# Designing a nanobody against a Nocardia glyoxalase-family protein

The target is a glyoxalase/fosfomycin resistance/dioxygenase domain-containing protein from Nocardia.

Target sequence: MGHSVSYWRPSVIAWKGFVSPSRCLVVAQKGSSVMPTETYPRFMPLLYIESSEEALAFYTDVFDLEEIVERRFPYNQAPGGEHLRGLAYSKLQFKDGTAMSVAERQEWDRPGDTIHVGLNYDDPKEQKAAFDKLADGGTVVTALDKVVWDPNQIYGMVRDRYGVTWETNCYV

Starting nanobody binder, numbered sequentially along the chain: QVQLQESGGGLVQPGGSLRLSCAASGDLSRFLYMGWYRQSPGKQRELVATILFFGLTIHVYSVKGRFTISRENAKNAWYLQMNSLKPEDTGVYYCHAKVPDEPESWGQGTQVTVSS

Predicted complex (target, then binder):
């Protein structure tokens, strides 16, 4: 008898990372004084991408992120998900405590152009390093440059190899 | 280790409804998944429904549209709402949870009997 799975999209409010404020963080003490702490930011982009495991590695490298490895959850490790490919969830954490997820695109996820992800930097070298990596295999929409209305702002826009559009600012 | 206890089973006519509850003791703040399995007479234990730590639910095809798994925030409990029950739904229902780095936790089961 074949095993089948019904799909429905969980609401953002129902996700544990957004609605579990009583559970802040676990501090591990193993041969050091303090371990990095998982955060639960209010705003967290969830990117639904084909070949999500490749995309996870890509974004980890592009943004020099910390993967929260205990949150990596492939579909095939879930009861009932054994026939599904890719990641059901992951978590990449920036040094400022903000975070993002990469998961496998499903047939009901429609690619579109109305949402762009904004990235702010304090260091233009860091901004350029990330921008150039996003552009590799992607399309530069607006080259990194100083903006006309604010000479202290460096702006660029790039659509990466997965079709995600990033807009970045650095304020010097 | 988390300890689990089911309740809400019983005898019901075909087309009826039951709501199963699983109460947990212990820390589920880091759970990976929790759910329900059932075992019909003479058969192996089979998955019914799962809820993942980020809220996604998975229901097997035979219960799709009839059963709904859910969890209440702020409670150490999850539920299986069973509607439009059929005789083939008869069996012992077990709740189940997985926390990282611990053995899977199982309840002792609750009997559901669908009979006219």
């Amino acid at each position: 008898m074949g095993h089948s799975v019904s799909y429905w999209r969980p609401s953002v409010i129902a996700w544990k990372g957004f609605v579990s404020p009583s559970r802040c963080l676990v501090v591990a003490q193993k041969g050091s004084s303090v371990m990095p702490t998982e955060t639960y930011p209010r705003f967290m982009p969830l990117l639904y991408i084909e070949s999500s495991e490749e995309a996870l590695a890509f974004y980890t490298d592009v943004f020099d992120l910390e993967e929260i490895v205990e949150r990596r959850f492939p579909y095939n490790q879930a009861p009932g998900g054994e026939h599904l490919r890719g990641l059901a969830y992951s978590k990449l954490q920036f040094k400022d405590g903000t975070a993002m997820s990469v998961a496998e695109r499903q047939e009901w996820d429609r690619p579109g152009d109305t949402i762009h992800v904004g990235l702010n930097y304090d260091d233009p070298k860091e901004q350029k390093a990330a921008f150039d990596k996003l552009a590799d295999g992607g399309t530069v929409v607006t080259a990194l440059d100083k903006v006309v209305w604010d000479p202290n702002q460096i702006y660029g826009m790039v659509r990466d190899r997965y079709g995600v559009t990033w807009e970045t600012n650095c304020y010097v | 280790q988390v300890q689990l206890q089911e309740s809400g089973g019983g005898l019901v006519q075909p087309g009826g409804s039951l709501r199963l509850s699983c109460a947990a003791s212990g820390d589920l703040s880091r759970f990976l998944y929790m759910g329900w399995y059932r075992q019909s007479p003479g058969k192996q234990r089979e998955l019914v429904a799962t809820i993942l730590f980020f809220g996604l639910t998975i229901h097997v095809y035979s219960v799709k549209g009839r059963f709904t798994i859910s969890r209440e925030n702020a409670k150490n409990a999850w539920y299986l709402q069973m509607n439009s029950l059929k005789p083939e739904d008869t069996g012992v229902y077990y709740c189940h949870a997985k926390v990282p780095d611990e053995p899977e936790s199982w309840g002792q089961g609750t009997q559901v009997t669908v009979s006219s």

All structures and outcomes here are computed predictions, with no binding measurements behind them.

## CDR1 and CDR2

How does L28F/R30W, in CDR1, compare with the starting design?

Result: It is a poorer predicted binder, with no reliable pose. Binder Leu28 has no stable contact to lose, but Arg30 forms a salt bridge with target Glu70 that tryptophan cannot replace.

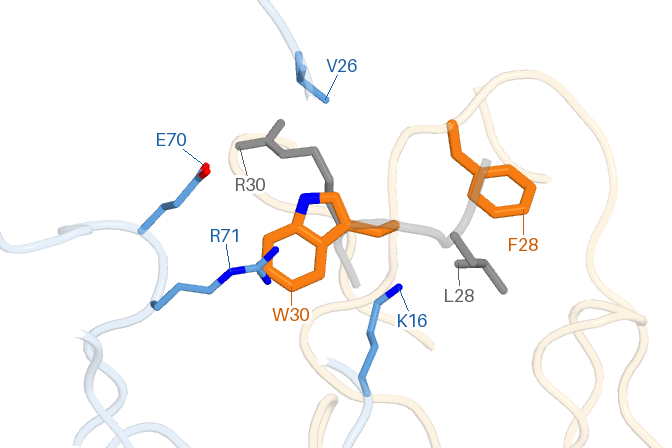
L28F/R30W near target Glu70 and Arg71, with old side chains gray, new ones orange and target residues blue. Dashes in these pictures mark polar contacts in a single prediction; a bond that most other predictions lack is treated as absent in the text.

What does L32Q/I58F do across CDR1 and CDR2?

Result: This candidate comes out ahead in the prediction and becomes the running best. In a different pose, binder Gln32 rests against target Phe73, which leucine only grazes. Binder Phe58 extends isoleucine's contact with target Gly80 to Gly81 and Leu84, plausibly because a flat ring lies well on exposed glycine backbone.

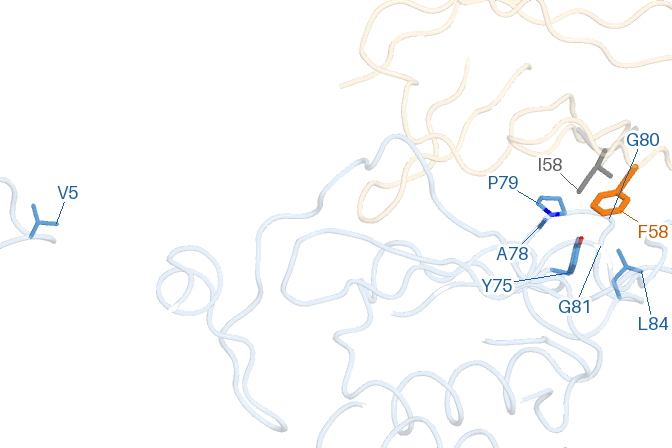
I58F beside target Gly80, Gly81 and Leu84.

How does Y33P/F53Y fare?

Result: It falls far behind in the prediction, and its placement is uncertain. Binder Tyr33 covers target Phe73, Ala78 and Pro79, while binder Phe53 meets target Phe73 and Tyr89. Proline removes one ring and constrains the backbone, and tyrosine adds a hydroxyl to the other; either could be costly.

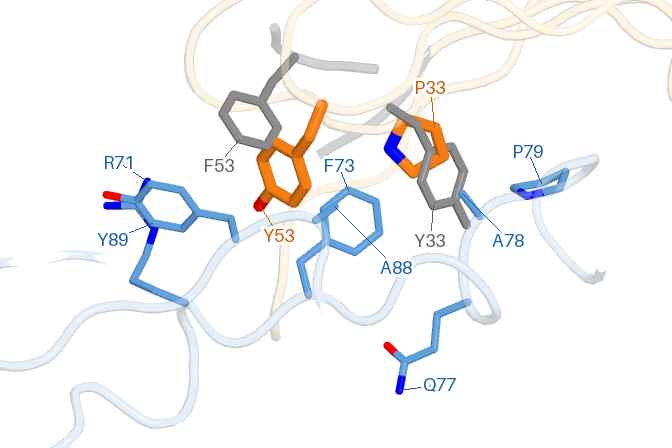
Y33P/F53Y near target Phe73, Pro79 and Tyr89.

What follows from L52K/L56W, both in CDR2?

Result: A much poorer predicted binder emerges, without a dependable pose. Binder Leu52 lies against target Phe73 and Tyr75, where a charge may be unwelcome. Binder Leu56 only brushes target Tyr75 and Trp108, and a bulkier ring might not fit.

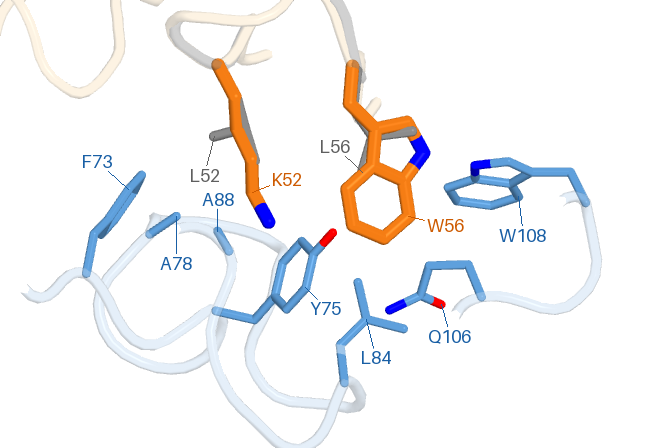
L52K/L56W near target Phe73, Tyr75 and Trp108.

## The target's Gly80 loop and Phe73 patch

How does Q32L/F58L compare with the running best?

Result: The prediction puts it behind. Binder Leu32 still meets target Phe73, but binder Leu58 keeps only target Gly80, losing Gly81 and Leu84. The pose shifts, and although CDR2 gains some contacts, binder Tyr33 and Thr50 lose packing on target Ala78 and Pro79, respectively.

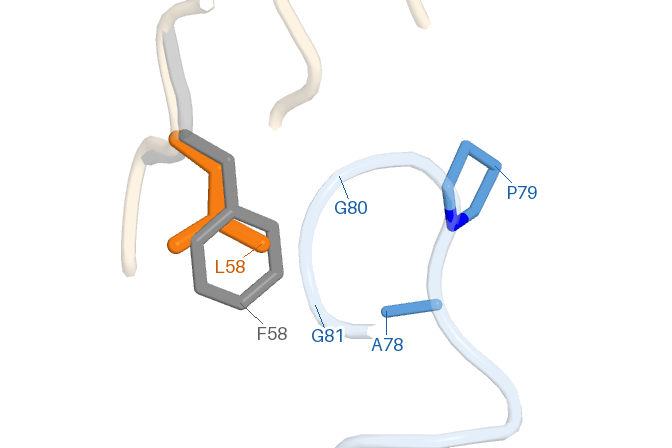
F58L beside target Pro79, Gly80 and Gly81.

What if F58L is paired differently, as L52I/F58L?

Result: This is a far poorer predicted binder. Binder Ile52 trades target Phe73 for Ala78, and binder Leu58 trades target Gly81 for Tyr7. Binder Phe53 also leaves target Phe73 as the pose moves, so reduced coverage of that ring may matter.

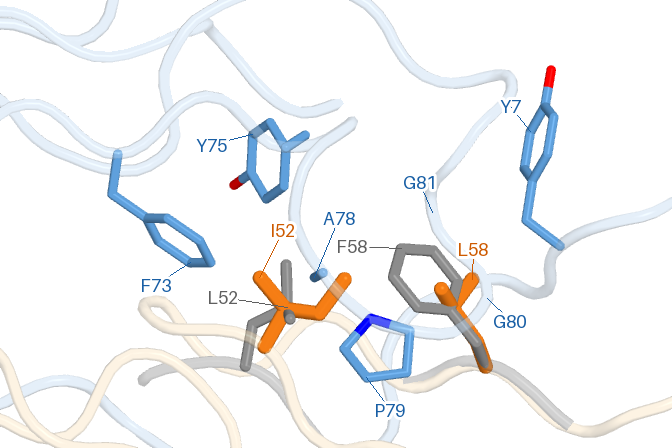
L52I/F58L near target Tyr7, Phe73, Tyr75 and Gly80.

What is the effect of R30S/Q32L in CDR1?

Result: It comes out behind in the prediction. In the running best, binder Arg30 pairs with target Glu38 but sits near the like-charged target Arg71. Serine removes both attraction and repulsion and makes no lasting contact, while binder Leu32 stays on target Phe73.

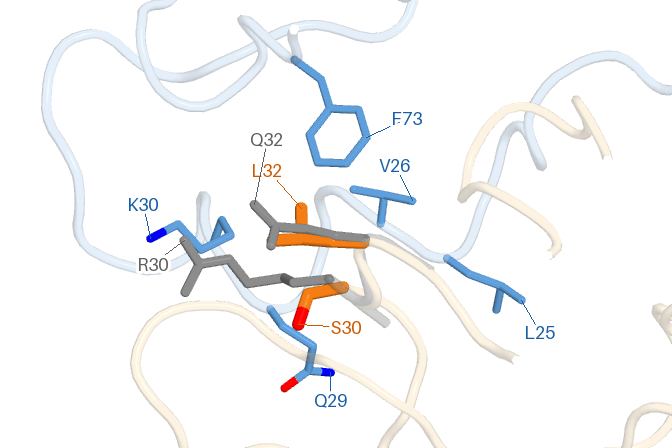
R30S/Q32L with target Val26, Lys30 and Phe73.

How does Y33T/T50V perform?

Result: It is a much poorer predicted binder, with no trustworthy pose. Threonine lacks the broad ring of binder Tyr33. Valine resembles binder Thr50 in shape but has no hydroxyl to hydrogen-bond with the backbone of target Pro79. Either loss could unsettle this patch.

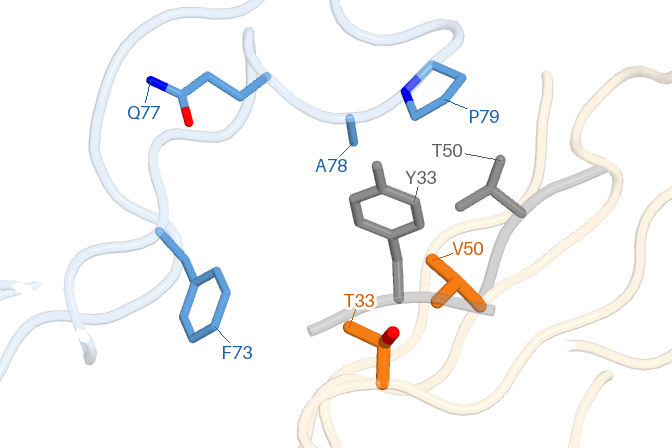
Y33T/T50V beside target Phe73, Ala78 and Pro79.

Where does R30Y/F58A place?

Result: It lands behind in the prediction, in a different pose. Binder Tyr30 finds no stable partner to replace arginine's salt bridge with target Glu38. Binder Ala58 touches target Trp8, giving up the Gly80, Gly81 and Leu84 surface that phenylalanine covers.

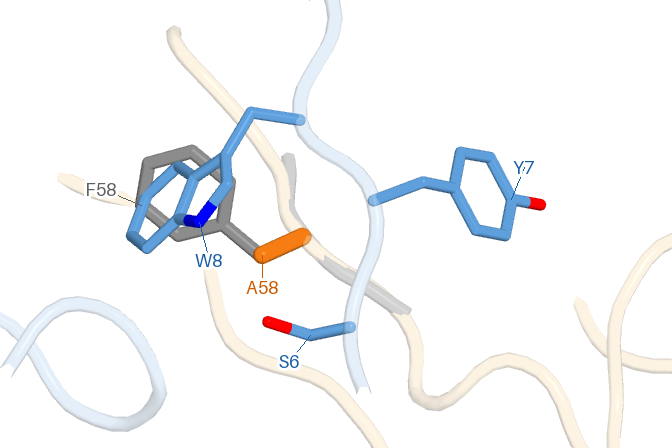
F58A near target Ser6, Tyr7 and Trp8.

## Around target Tyr75 and Pro79

What happens with L52E/F54R, which puts charges into CDR2?

Result: The candidate comes out far behind in the prediction. Binder Glu52 keeps target Tyr75 but loses Phe73. Binder Arg54 leaves target Tyr75, packing against Tyr48 and forming a salt bridge with Asp109. The new ion pair apparently cannot offset the lost aromatic packing.

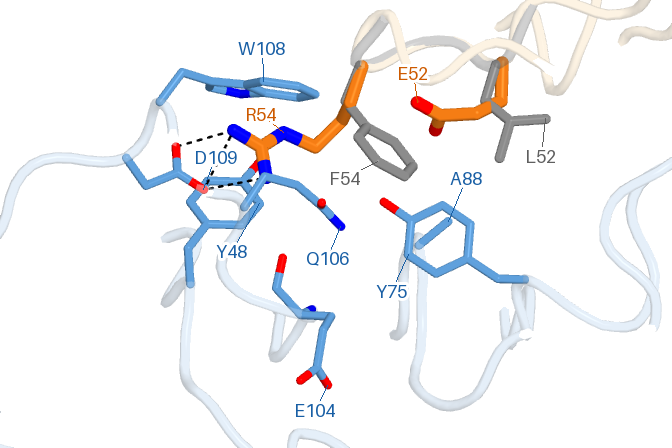
L52E/F54R near target Tyr48, Tyr75 and Asp109.

How does R30D/F54N fare?

Result: It is a better predicted binder and takes over as the running best. Binder Asp30 gives up arginine's bridge to target Glu38 but turns repulsion from target Arg71 into a salt bridge. Binder Asn54 hydrogen-bonds to target Tyr75, where phenylalanine only packs. Both look favorable, though their contributions cannot be separated.

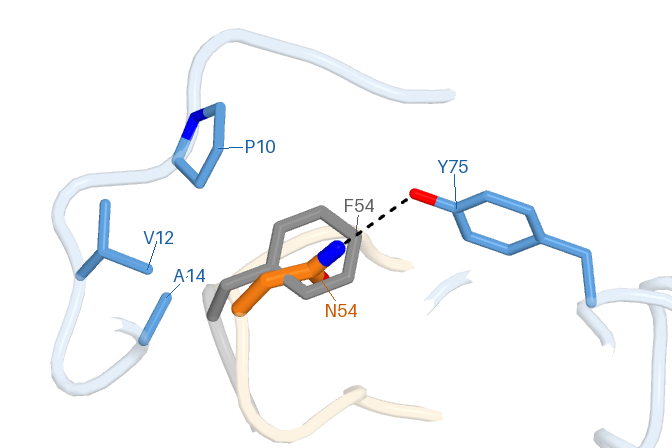
F54N with target Pro10, Val12 and Tyr75.

What does Y33I/T50H do to this design?

Result: The prediction places it far behind and yields no reliable pose. Isoleucine is hydrophobic but may not span target Phe73, Ala78 and Pro79 as binder Tyr33 does. Histidine may be too large to reproduce the hydrogen bond from binder Thr50 to the target Pro79 backbone.

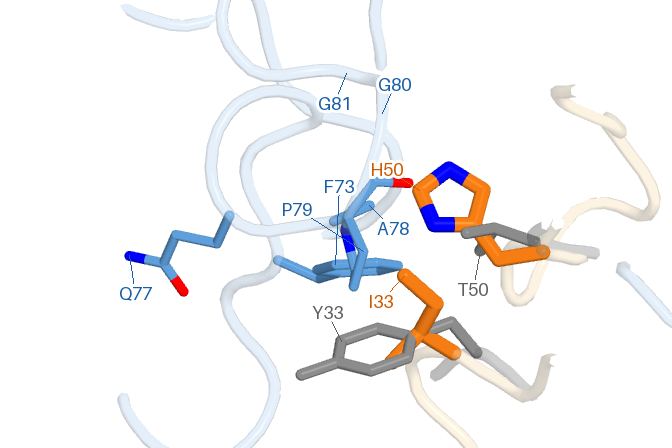
Y33I/T50H beside target Phe73, Ala78 and Pro79.

What about T50V/F53L, within CDR2?

Result: This is a far poorer predicted binder, and its pose is unresolved. Valine removes the hydroxyl of binder Thr50, which bonds to target Pro79. Leucine replaces the ring of binder Phe53, which nestles against target Phe73, Ala88 and Tyr89.

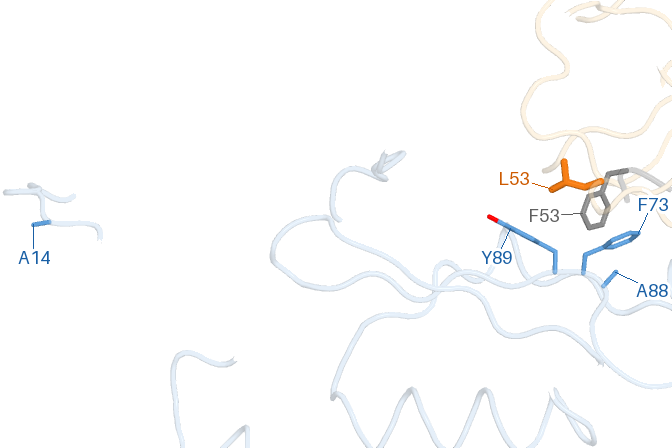
F53L near target Phe73, Ala88 and Tyr89.

How does Q32L/F58L behave now that the binder carries Asp30 and Asn54?

Result: Again it comes out behind in the prediction. Binder Leu32 retains target Phe73, while binder Leu58 reaches target Gly80 but neither Gly81 nor Leu84. The repeat suggests that the ring's wider reach matters, although Q32L accompanies it both times.

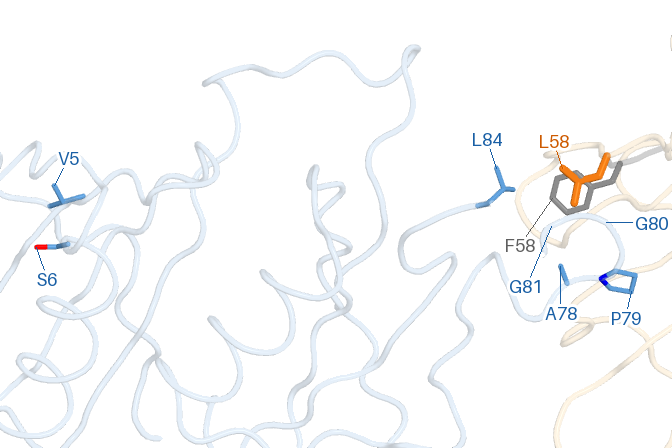
F58L beside target Gly80, Gly81 and Leu84.

How does Q32L/N54W compare?

Result: It is a much poorer predicted binder. Binder Trp54 abandons asparagine's hydrogen bond to target Tyr75 and settles against Ala88 and Tyr89, possibly crowding its neighbors: binder Phe53 loses target Ala88, and binder Leu52 loses target Tyr75. Binder Leu32 remains on target Phe73.

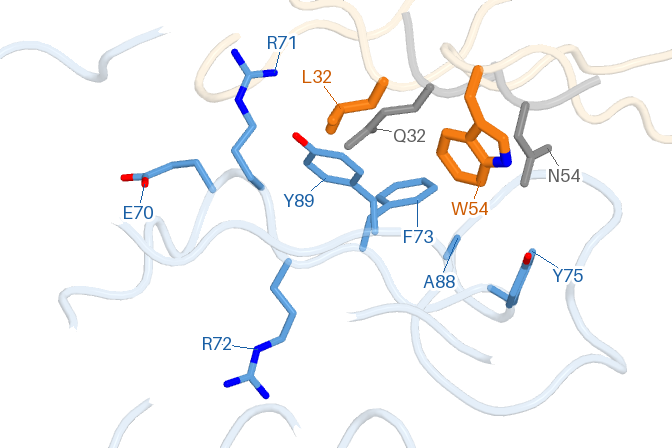
Q32L/N54W near target Phe73, Tyr75, Ala88 and Tyr89.

## Around target Arg71

What does Q32V/P100E, spanning CDR1 and CDR3, bring?

Result: It trails far behind in the prediction. Binder Pro100 only skims target Glu70 and Arg71, whereas glutamate forms salt bridges with target Lys16 and Arg71 and a hydrogen bond with Tyr89. Binder Val32 keeps target Phe73. However, binder Asp30 loses its bridge to target Arg71 and binder Phe53 leaves target Phe73, losses that may outweigh the gains.

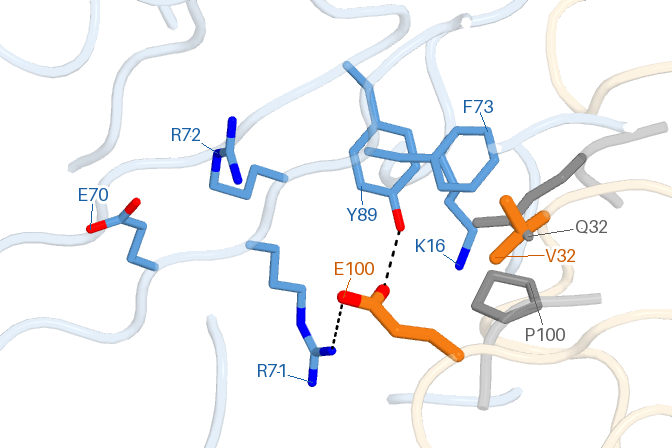
Q32V/P100E with target Lys16, Arg71, Phe73 and Tyr89.

How does S29Y/F53L turn out?

Result: This candidate is a far poorer predicted binder. Binder Ser29 has no stable contact, and tyrosine merely grazes target Arg71. Binder Leu53 keeps target Tyr89 but exchanges Phe73 and Ala88 for Arg71, probably a poor trade.

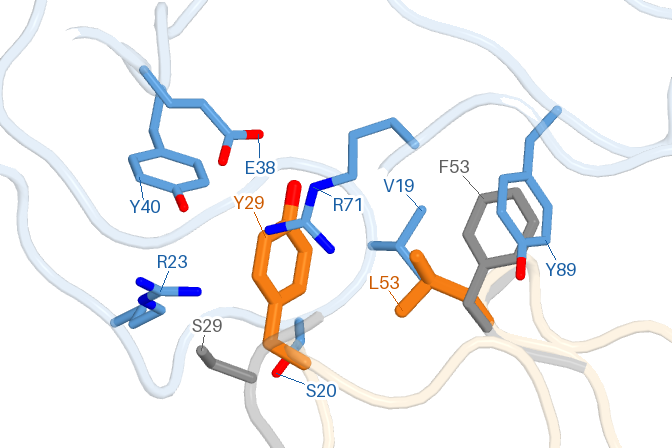
S29Y/F53L near target Glu38, Arg71 and Tyr89.

What is the effect of D30L/D101Y, in CDR1 and CDR3?

Result: It comes out ahead in the prediction and becomes the running best. Binder Leu30 packs against target Arg71 in place of the salt bridge, and binder Pro100 now rests there too. Binder Asp101 sits against the like-charged target Glu70; tyrosine keeps that packing, removes the repulsion and hydrogen-bonds to target Glu38. The gain belongs to the pair.

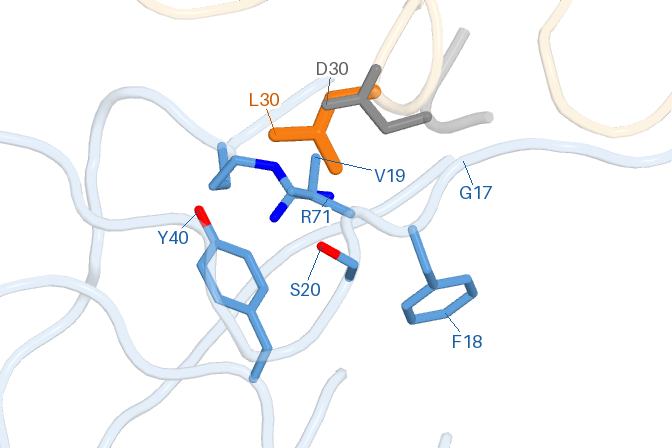
D30L near target Val19, Tyr40 and Arg71.

## The complete interface

The D30L/D101Y candidate is the overall best. It carries R30L/L32Q/F54N/I58F/D101Y relative to the start and is a far better predicted binder, with a confidently modelled interface.

Final sequence: QVQLQESGGGLVQPGGSLRLSCAASGDLSLFQYMGWYRQSPGKQRELVATILFNGLTFHVYSVKGRFTISRENAKNAWYLQMNSLKPEDTGVYYCHAKVPYEPESWGQGTQVTVSS

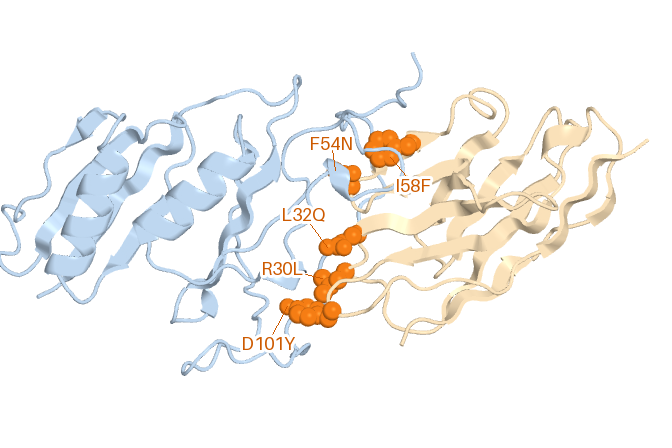
The final complex, with the target pale blue, the binder pale orange and side chains that differ from the start as orange spheres.

## What this target wants

The predictions favor a core around target Phe73 and Pro79. On the binder, this means aromatic Tyr33 and Phe53, hydrophobic Leu52, framework Leu47 against target Pro79, and the small hydroxyl-bearing Thr50 bonded to that proline's backbone. Every candidate altering binder position 33, 50, 52 or 53 falls far behind in the prediction, though always with a second substitution.

Around that core, the favored binder has a flat ring at 58 over target Gly80, Gly81 and Leu84, and a small polar side chain at 54 bonded to target Tyr75, with binder Leu56 alongside. Glutamine is favored at binder position 32, although contacts do not explain why, since leucine and valine also reach target Phe73. At the charged edge, the predictions favor a binder residue at 30 that engages target Arg71 by packing or opposite charge, and a neutral tyrosine at 101 between target Glu38 and Glu70.

They argue against charges at binder position 52, tryptophan or arginine at 54, smaller side chains at 58, like charges facing target Glu70 or Arg71, and new salt bridges that come at the cost of covering target Phe73.